The surface this binder covers is largely greasy, with positive charge scattered around it. At its center runs a strand near the start of the target chain, whose exposed backbone can pair with a strand from a partner. Two helical stretches offer small and branched apolar side chains, and several arginines lie among them. The target is a peptidase S9 prolyl oligopeptidase catalytic domain-containing protein from Pseudomonadota, a member of a family of serine peptidases best known for cutting after proline.

Target sequence: MRWLGLRVPALSLDKGWNTPKRALHLEHDLVGYRKQIVPSSDNRALRAAASFTGDVLLVESEHDEIVPHTAIASYLQAFLRAHSLTYRIIDGADHGLSDDASQRAYTALVVNWLTEMVAGRRAGARGAAPAQPRT

Starting binder sequence: DKFLEAFEEIAEEQKAGSIALAVSEKGETILQIYAKAGVDFEKAFEFGRRLALLLVDVLKKAGFKDDKLILEVKVIDDGKEEIRTEEFEINN

Folding the sequences together gives this model.
Amino acid sequence: MRWLGLRVPALSLDKGWNTPKRALHLEHDLVGYRKQIVPSSDNRALRAAASFTGDVLLVESEHDEIVPHTAIASYLQAFLRAHSLTYRIIDGADHGLSDDASQRAYTALVVNWLTEMVAGRRAGARGAAPAQPRT
Amino acid sequence: DKFLEAFEEIAEEQKAGSIALAVSEKGETILQIYAKAGVDFEKAFEFGRRLALLLVDVLKKAGFKDDKLILEVKVIDDGKEEIRTEEFEINN
Repeated sequence: MRWLGLRVPALSLDKGWNTPKRALHLEHDLVGYRKQIVPSSDNRALRAAASFTGDVLLVESEHDEIVPHTAIASYLQAFLRAHSLTYRIIDGADHGLSDDASQRAYTALVVNWLTEMVAGRRAGARGAAPAQPRT
Repeated sequence: DKFLEAFEEIAEEQKAGSIALAVSEKGETILQIYAKAGVDFEKAFEFGRRLALLLVDVLKKAGFKDDKLILEVKVIDDGKEEIRTEEFEINN
């Protein structure tokens, strides 16, 4: 089993990628493209997500100036075969986690999630209950 | 196999900070961190070390057996890749 943690994954156009003369149009189209829910069959990154069967952490920044929520929602719906999907939003965060509080929040989310994944996998042979977070 | 291809495709195209975990055939846990261009590589590596040390502590306290944790931090900048690794002992 594999674990995949994504932070604000961008959604890029498949078509026209090798055509640099269309860079300005691609940038404009990209903004509109990301503002819709894209079916997973229509995008190679979303198709890759749709084939993933492991555990997923998907983290969104509340004030992401680059990746809109609808792009994140496209990924959320694409992970249909994931064994688990944990979705979290970091309050006040921008795309790059430019302040220390946002970086600490992301670190905590990742560590807590990894702890659950590793402990849960090994505890599956023992049937242990989920541990409550104390620290 | 298809998982590794899917992860690399998602991480490469998105150029966002992404995390993957894998288990080697030797039972080693590999913490992979993909950092986007424009992120300070040293900060990305320090972030990865912090995660690795916290995860090692959690695994020790949970009584997990002798495993290594391998940190692998990749930065991709305009098609160029920079990689740094570090190994951590969990139960020694």

The binder meets this surface with three elements. Its helix 1 lays F3, A6, F7 and I10 against target residues F52, A48, L4, L6 and A49, while E9 forms a salt bridge with target R44. Its strand 1 pairs backbone to backbone with the target strand, I19 with G5 and L21 with W3. Its helix 2 sets F47, L51, L54, L55, V58 and L59 along the target helix from Y106 to V118.

Both the structures and the shifts in binding described here are computed, by models that predict the interface and score it, and nothing has been measured. Whether any of these designs really binds is unknown.

The first variant carries E13N and I19L. Scoring of this pair against the target places it roughly level with the starting design, which remains the parent. E13, the last residue of helix 1, only grazes target S12, R44 and A45. N13 settles against L11, S12 and A45 and hydrogen-bonds with S12. On strand 1, however, L19 lacks the backbone pairing that I19 has with target G5. A gain at one site may offset a loss at the other.

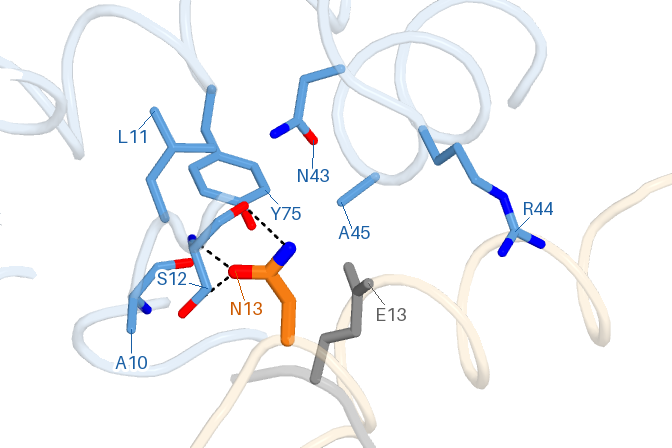
Close-up of E13N, with the old side chain in gray, the new one in orange and target residues including S12, R44 and A45 in blue. Dashes in these pictures mark polar contacts in a single prediction; the text follows the consensus of the predictions, so the two can differ.

The next variant combines I19V on strand 1 with L59V on helix 2. With these mutations, the binder is expected to bind less tightly, so the parent is unchanged. In the parent, I19 pairs with target G5 and L59 rests against target V118. Both replacements are smaller apolar side chains, but the model doesn't place this variant reliably, so its contacts can't be read and the loss goes unexplained.

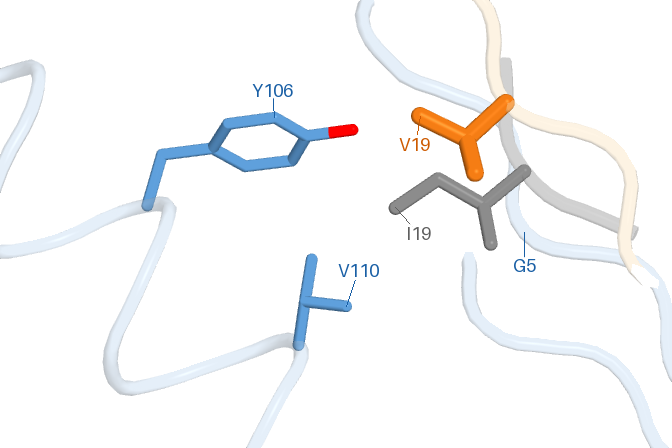
Close-up of I19V, with target residues G5, Y106 and V110.

Another variant pairs E13N with I70L. With both introduced, the predicted affinity of the binder for the target rises by a large margin, and this variant becomes the parent. N13 now sits against target S12, where a neutral polar side chain may suit the serine better than a charged one. Position 70, on strand 3, has no lasting contact with the target before or after. The whole binder also settles differently: K15 reaches target A10, though near the like-charged R34, and the backbone of A16 hydrogen-bonds to H95. L59 and F64 leave V118. The contacts can't divide the credit between the two mutations.

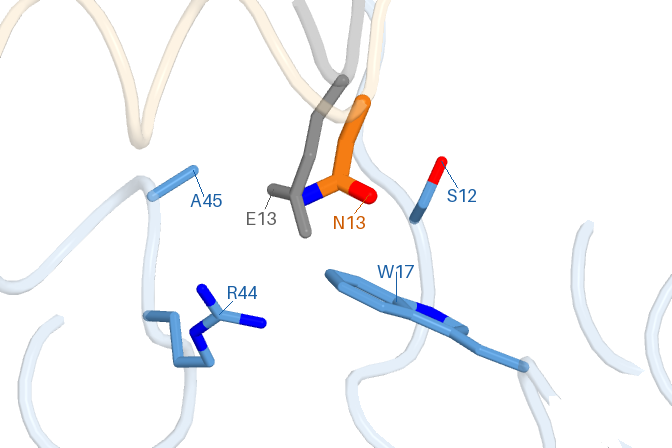
Close-up of E13N, with target residues S12, W17, R44 and A45.

F7S on helix 1 and L54N on helix 2 come next. For this variant, the predicted binding affinity declines sharply, and the parent stays. F7 lies against target L4, which S7 only grazes; L54 lies against target V111, which N54 likewise only grazes. Contacts from N13, A16 and S18 to the target's S12, H95 and V8 disappear too. Part of the loss may come from giving up the large aromatic side chain at position 7, but the pair doesn't isolate it.

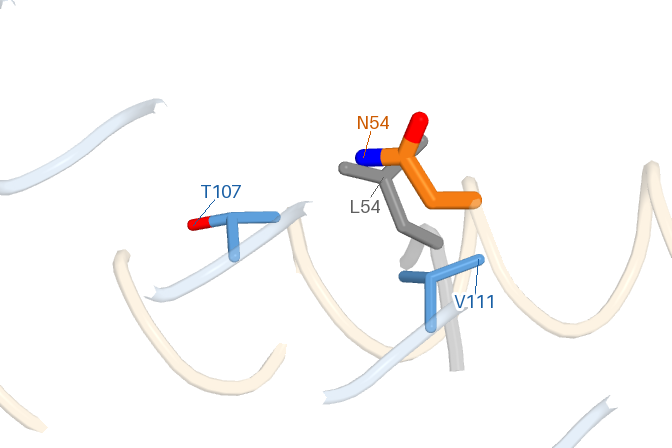
Close-up of L54N, with target residues T107 and V111.

The following variant has F3Y at the start of helix 1 and S24T at the end of strand 1. Scoring the pair suggests much poorer binding to the target, so the parent is kept. Locally little looks wrong: Y3 still rests against target F52 and adds R2, and T24 grazes M1 just as S24 does. But the binder shifts as a whole, and K15 and A16 lose their contacts with target A10 and H95. The contacts at the mutated positions don't explain the result.

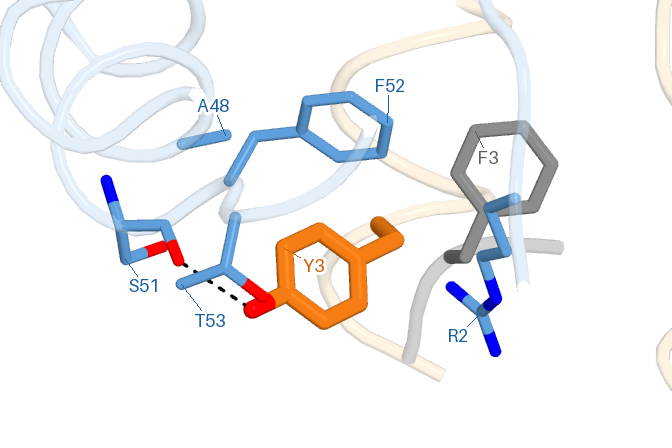
Close-up of F3Y, with the old binder laid onto the new pose and target residues including R2, F52 and T53.

Now E25T and F64E, both in binder loops. Scoring of this variant against the target places it below the parent, which is retained. E25 lies along target R2, while T25 merely brushes M1 and R121. F64 covers target W3 and R121; E64 exchanges that for a salt bridge with R121. Losing the negative charge at position 25, close to a target arginine, may outweigh the new salt bridge, though the two mutations aren't separated.

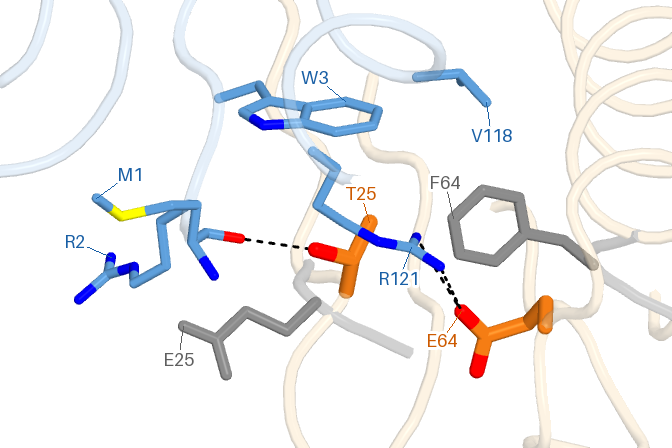
Close-up of E25T and F64E, with target residues M1, R2, W3, V118 and R121.

V23I on strand 1 is combined with F64L. With these mutations, the binder is expected to bind about as tightly as before, and the parent doesn't change. I23 keeps the backbone pairing with target W3 and the contact with its side chain, and also reaches L114. L64 gives up W3 and R121 for M1, and L55 leaves V111. Both positions stay apolar, which may be why so little changes.

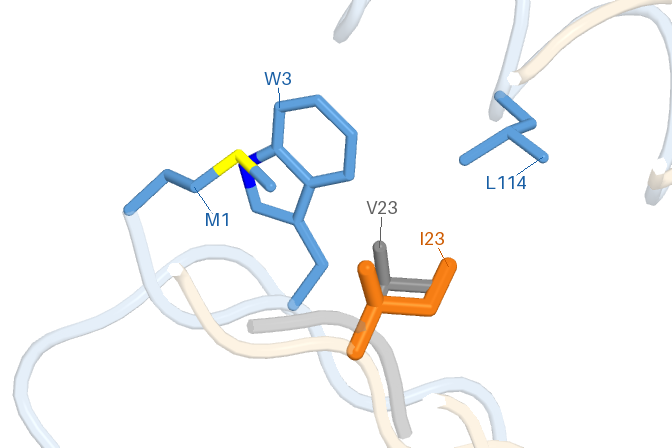
Close-up of V23I, with target residues M1, W3 and L114.

A further variant has S18P on strand 1 and F47Y on helix 2. With the pair introduced, the predicted affinity of the binder for the target falls far, so the parent holds. The side chain of S18 hydrogen-bonds to the backbone of target V8; proline has no hydroxyl to do so, a likely part of the cost. Y47 gains a hydrogen bond to target T107 but gives up F47's contacts with Q103 and Y106. The binder also moves, and the backbone hydrogen bonds from A16 to H95 and from G17 to R7 are lost.

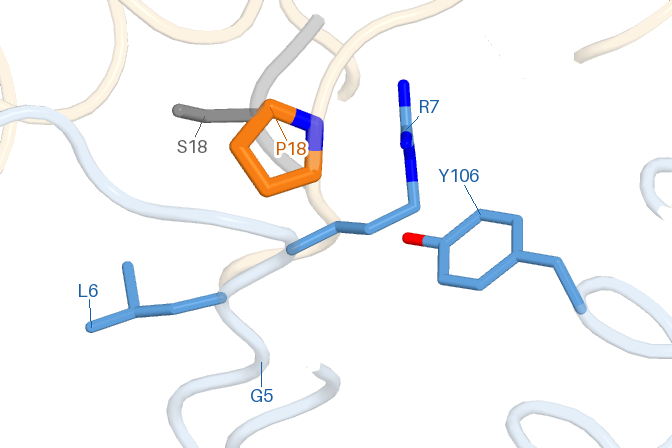
Close-up of S18P, with the old binder laid onto the new pose and target residues G5, L6, R7 and Y106.

G17H is tried with V23I, both on strand 1. For this variant, the predicted binding affinity declines, and the parent carries on. H17 keeps the backbone hydrogen bond to target R7, adds one to H95 and sits against G96. I23 again keeps W3 and reaches L114. Elsewhere, F7 leaves target L4 and K15 leaves A10. Since V23I was also present in a variant that held level, the bulkier side chain at position 17 is the likelier cause, though this isn't proven.

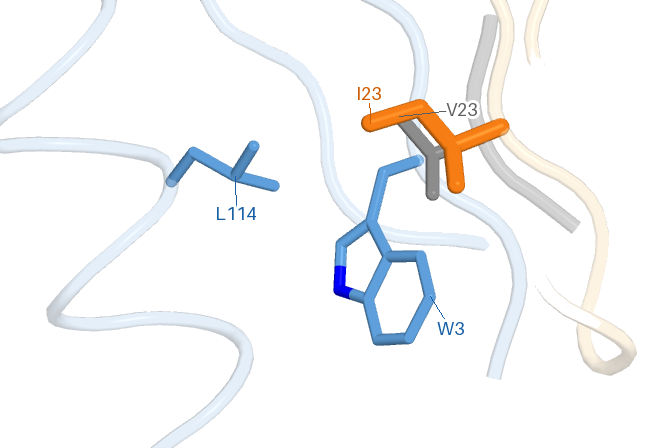
Close-up of V23I, with target residues W3 and L114.

The next pair is F3I on helix 1 and L59V on helix 2. Scoring it suggests much poorer binding to the target, and the parent remains. I3 still rests against target F52, as F3 does. V59, by contrast, has no lasting contact, where L59 lies against target L114; the shorter side chain may simply not reach. N13 and K15 also lose their contacts with S12 and A10, so position 59 may not be the whole story.

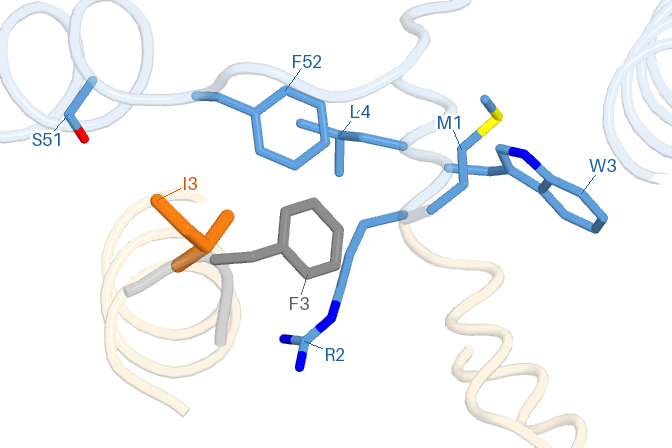
Close-up of F3I, with target residues including R2, W3 and F52.

A22L on strand 1 appears with L51V on helix 2. Scoring of this variant against the target places it far below the parent, which stays in place. A22 grazes target W3, and L22 does no more than graze M1. L51 touches target T107 and V110, whereas the smaller V51 meets V111 instead. The binder shifts, with E9 leaving A48 and K15 leaving A10. The reduced size at position 51 may contribute, but the shift blurs any single cause.

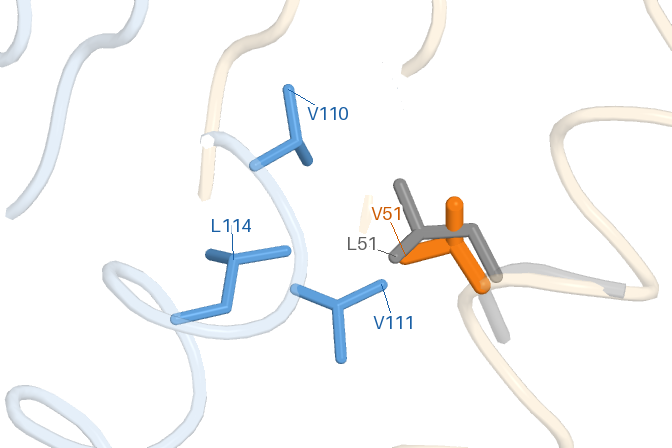
Close-up of L51V, with the old binder laid onto the new pose and target residues V110, V111 and L114.

A22L returns, this time with F3N. With these mutations, the binder is expected to bind more tightly, by a plain margin, and this variant becomes the parent, so N3 and L22 join N13 and L70. F3 only rests against target F52. N3 touches both R2 and F52, and its side chain hydrogen-bonds to T53 and to that residue's backbone. L22 now lies against R2 and F52 as well, and S24 gains a hydrogen bond to R2. The polar side chain at position 3 may account for some of the gain, but L22 arrives with it and the shares can't be told apart.

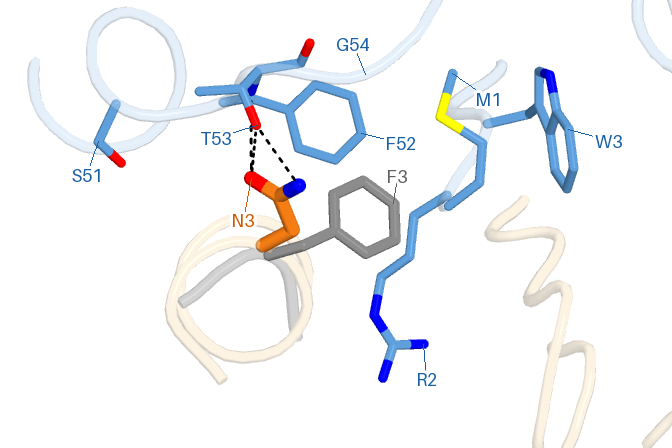
Close-up of F3N, with target residues including R2, F52 and T53.

K15S, in the loop after helix 1, is joined by L54Q on helix 2. With both introduced, the predicted affinity of the binder for the target holds roughly steady, so the parent is unchanged. K15 rests against target A10 but places its positive charge near that of R34. S15 loses most of the contact and the repulsion together, which may cancel out. Q54 only grazes T107 and V111, where L54 lies against V111.

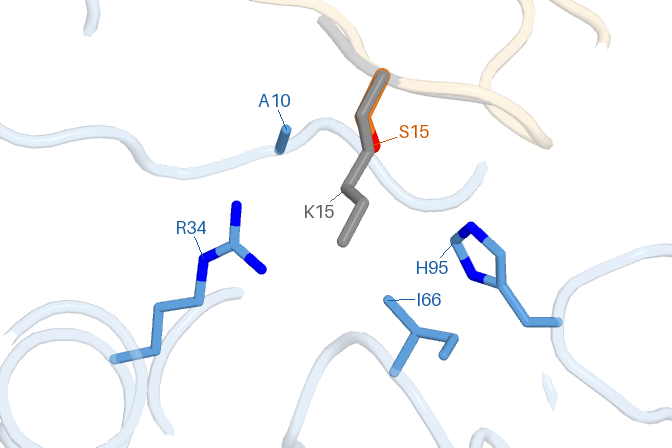
Close-up of K15S, with target residues A10, R34, I66 and H95.

Q32R on strand 2 and K36P in a loop are introduced together. For this variant, the predicted binding affinity declines sharply, and the parent is kept. Neither position has lasting contact with the target before or after. Yet at the interface the salt bridge from D1 to target R2 is gone, N3 trades R2 for M1, and E9 no longer rests against R44. The contacts show what is lost, but not how these distant mutations cause it.

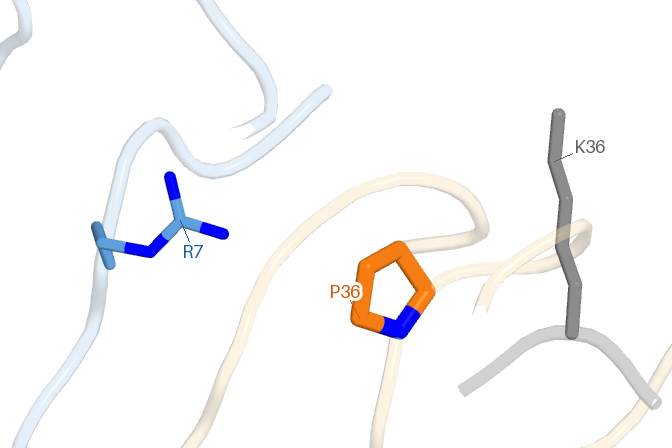
Close-up of K36P, with the old binder laid onto the new pose and target residue R7.

R50N and L54Q both fall on helix 2. Scoring them suggests nearly unchanged binding to the target, so the parent stays. R50 barely meets target Q103 and N50 meets nothing, so there is probably little to lose there. Q54 again only brushes T107 and V111.

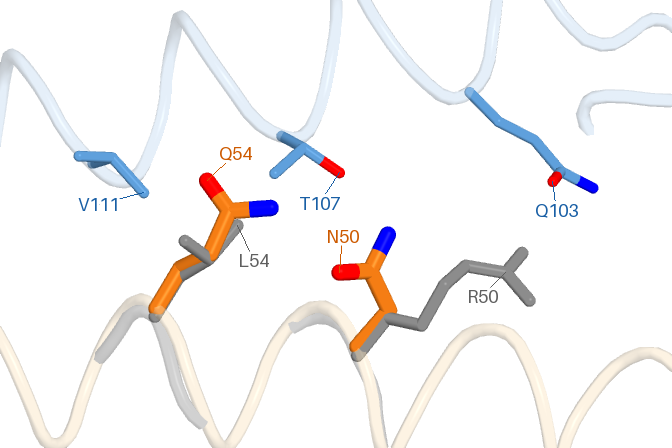
Close-up of L54Q and R50N, with target residues Q103, T107 and V111.

K26D, in the loop after strand 1, is also paired with L54Q. Scoring of this variant against the target places it about level with the parent, which goes on unchanged. K26 has only slight contact with target R2, and D26 has none. The reversed charge probably matters little because it sits clear of the target. Q54 behaves as before.

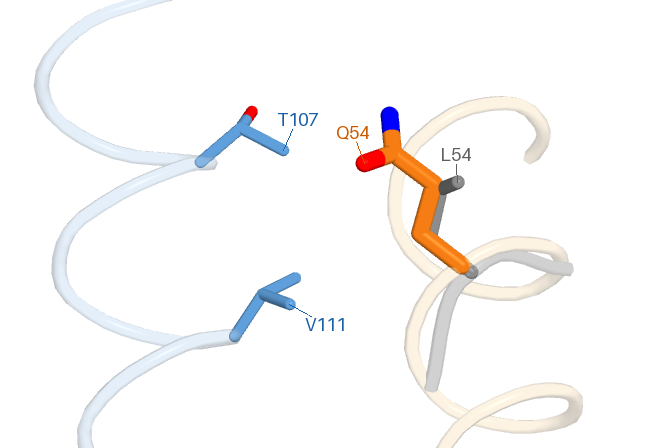
Close-up of L54Q, with target residues T107 and V111.

L21M on strand 1 is combined with F47I on helix 2. With these mutations, the binder is expected to bind far less tightly, and the parent is retained. L21 pairs backbone to backbone with target G5; M21 loses that pairing and lies against R2. F47 covers target Q103 and Y106, while I47 has no lasting contact. E25 also loses its backbone pairing with M1. New hydrogen bonds from N13 to S12 and from Q14 to Y75 evidently don't compensate. The broken strand pairing is a plausible cause, alongside the loss at position 47.

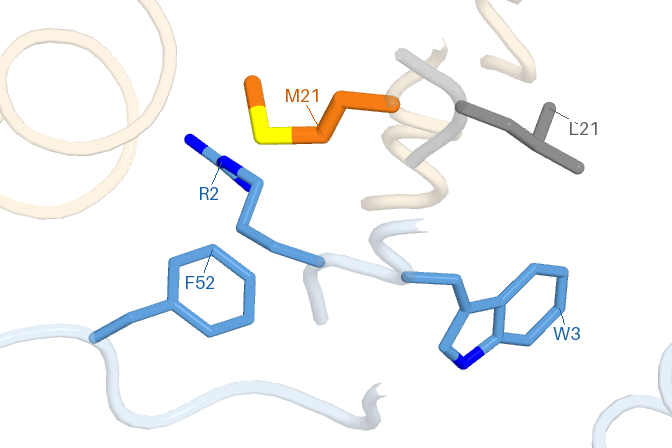
Close-up of L21M, with the old binder laid onto the new pose and target residues R2, W3 and F52.

The best design overall is therefore the parent carrying F3N, E13N, A22L and I70L, predicted to bind far better than the starting design.

Final binder sequence: DKNLEAFEEIAENQKAGSIALLVSEKGETILQIYAKAGVDFEKAFEFGRRLALLLVDVLKKAGFKDDKLLLEVKVIDDGKEEIRTEEFEINN

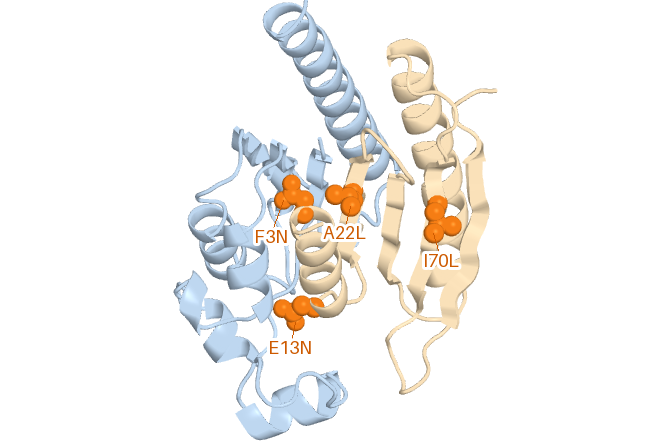
The whole final complex, with the target in pale blue, the binder in pale orange and the side chains that differ from the start shown as orange spheres.

What the predictions favor on this target is, first, an intact strand 1. In the final design, binder residues I19, L21, V23 and E25 pair with the backbone of target R7, G5, W3 and M1. Apolar side chains suit 19, 21 and 23, but they aren't freely interchangeable: V23I is tolerated in one pair, while L21M appears in a variant that loses the pairing and scores far worse. Next to them, G17 is best left small and S18 able to hydrogen-bond to V8.

On helix 1, asparagine looks good at positions 3 and 13, where it can hydrogen-bond with target T53 and S12. Both gains came with a partner mutation, and E13N was only level in its other pairing. At position 3, tyrosine and isoleucine both appear in much poorer variants despite touching F52, so contact there isn't enough. F7 is worth keeping large and aromatic against L4. Leucine at 22 does well beside N3, but not beside L51V.

On helix 2, the predictions favor keeping F47 against Q103 and Y106, L51 against T107, and L59 against L114; every variant that altered one of them scored worse, though always with a second mutation present. Position 54 is more forgiving, since L54Q held level with three different partners. Acids suit the arginines at the rim: D1 faces R2, E9 faces R44 and E25 faces R121 in the final design, although only E25 was itself mutated.

What to avoid is proline at 18, lost bulk at 51 and 59, and the assumption that positions far from the target are safe. Q32R with K36P touches nothing there, yet is predicted to cost a great deal.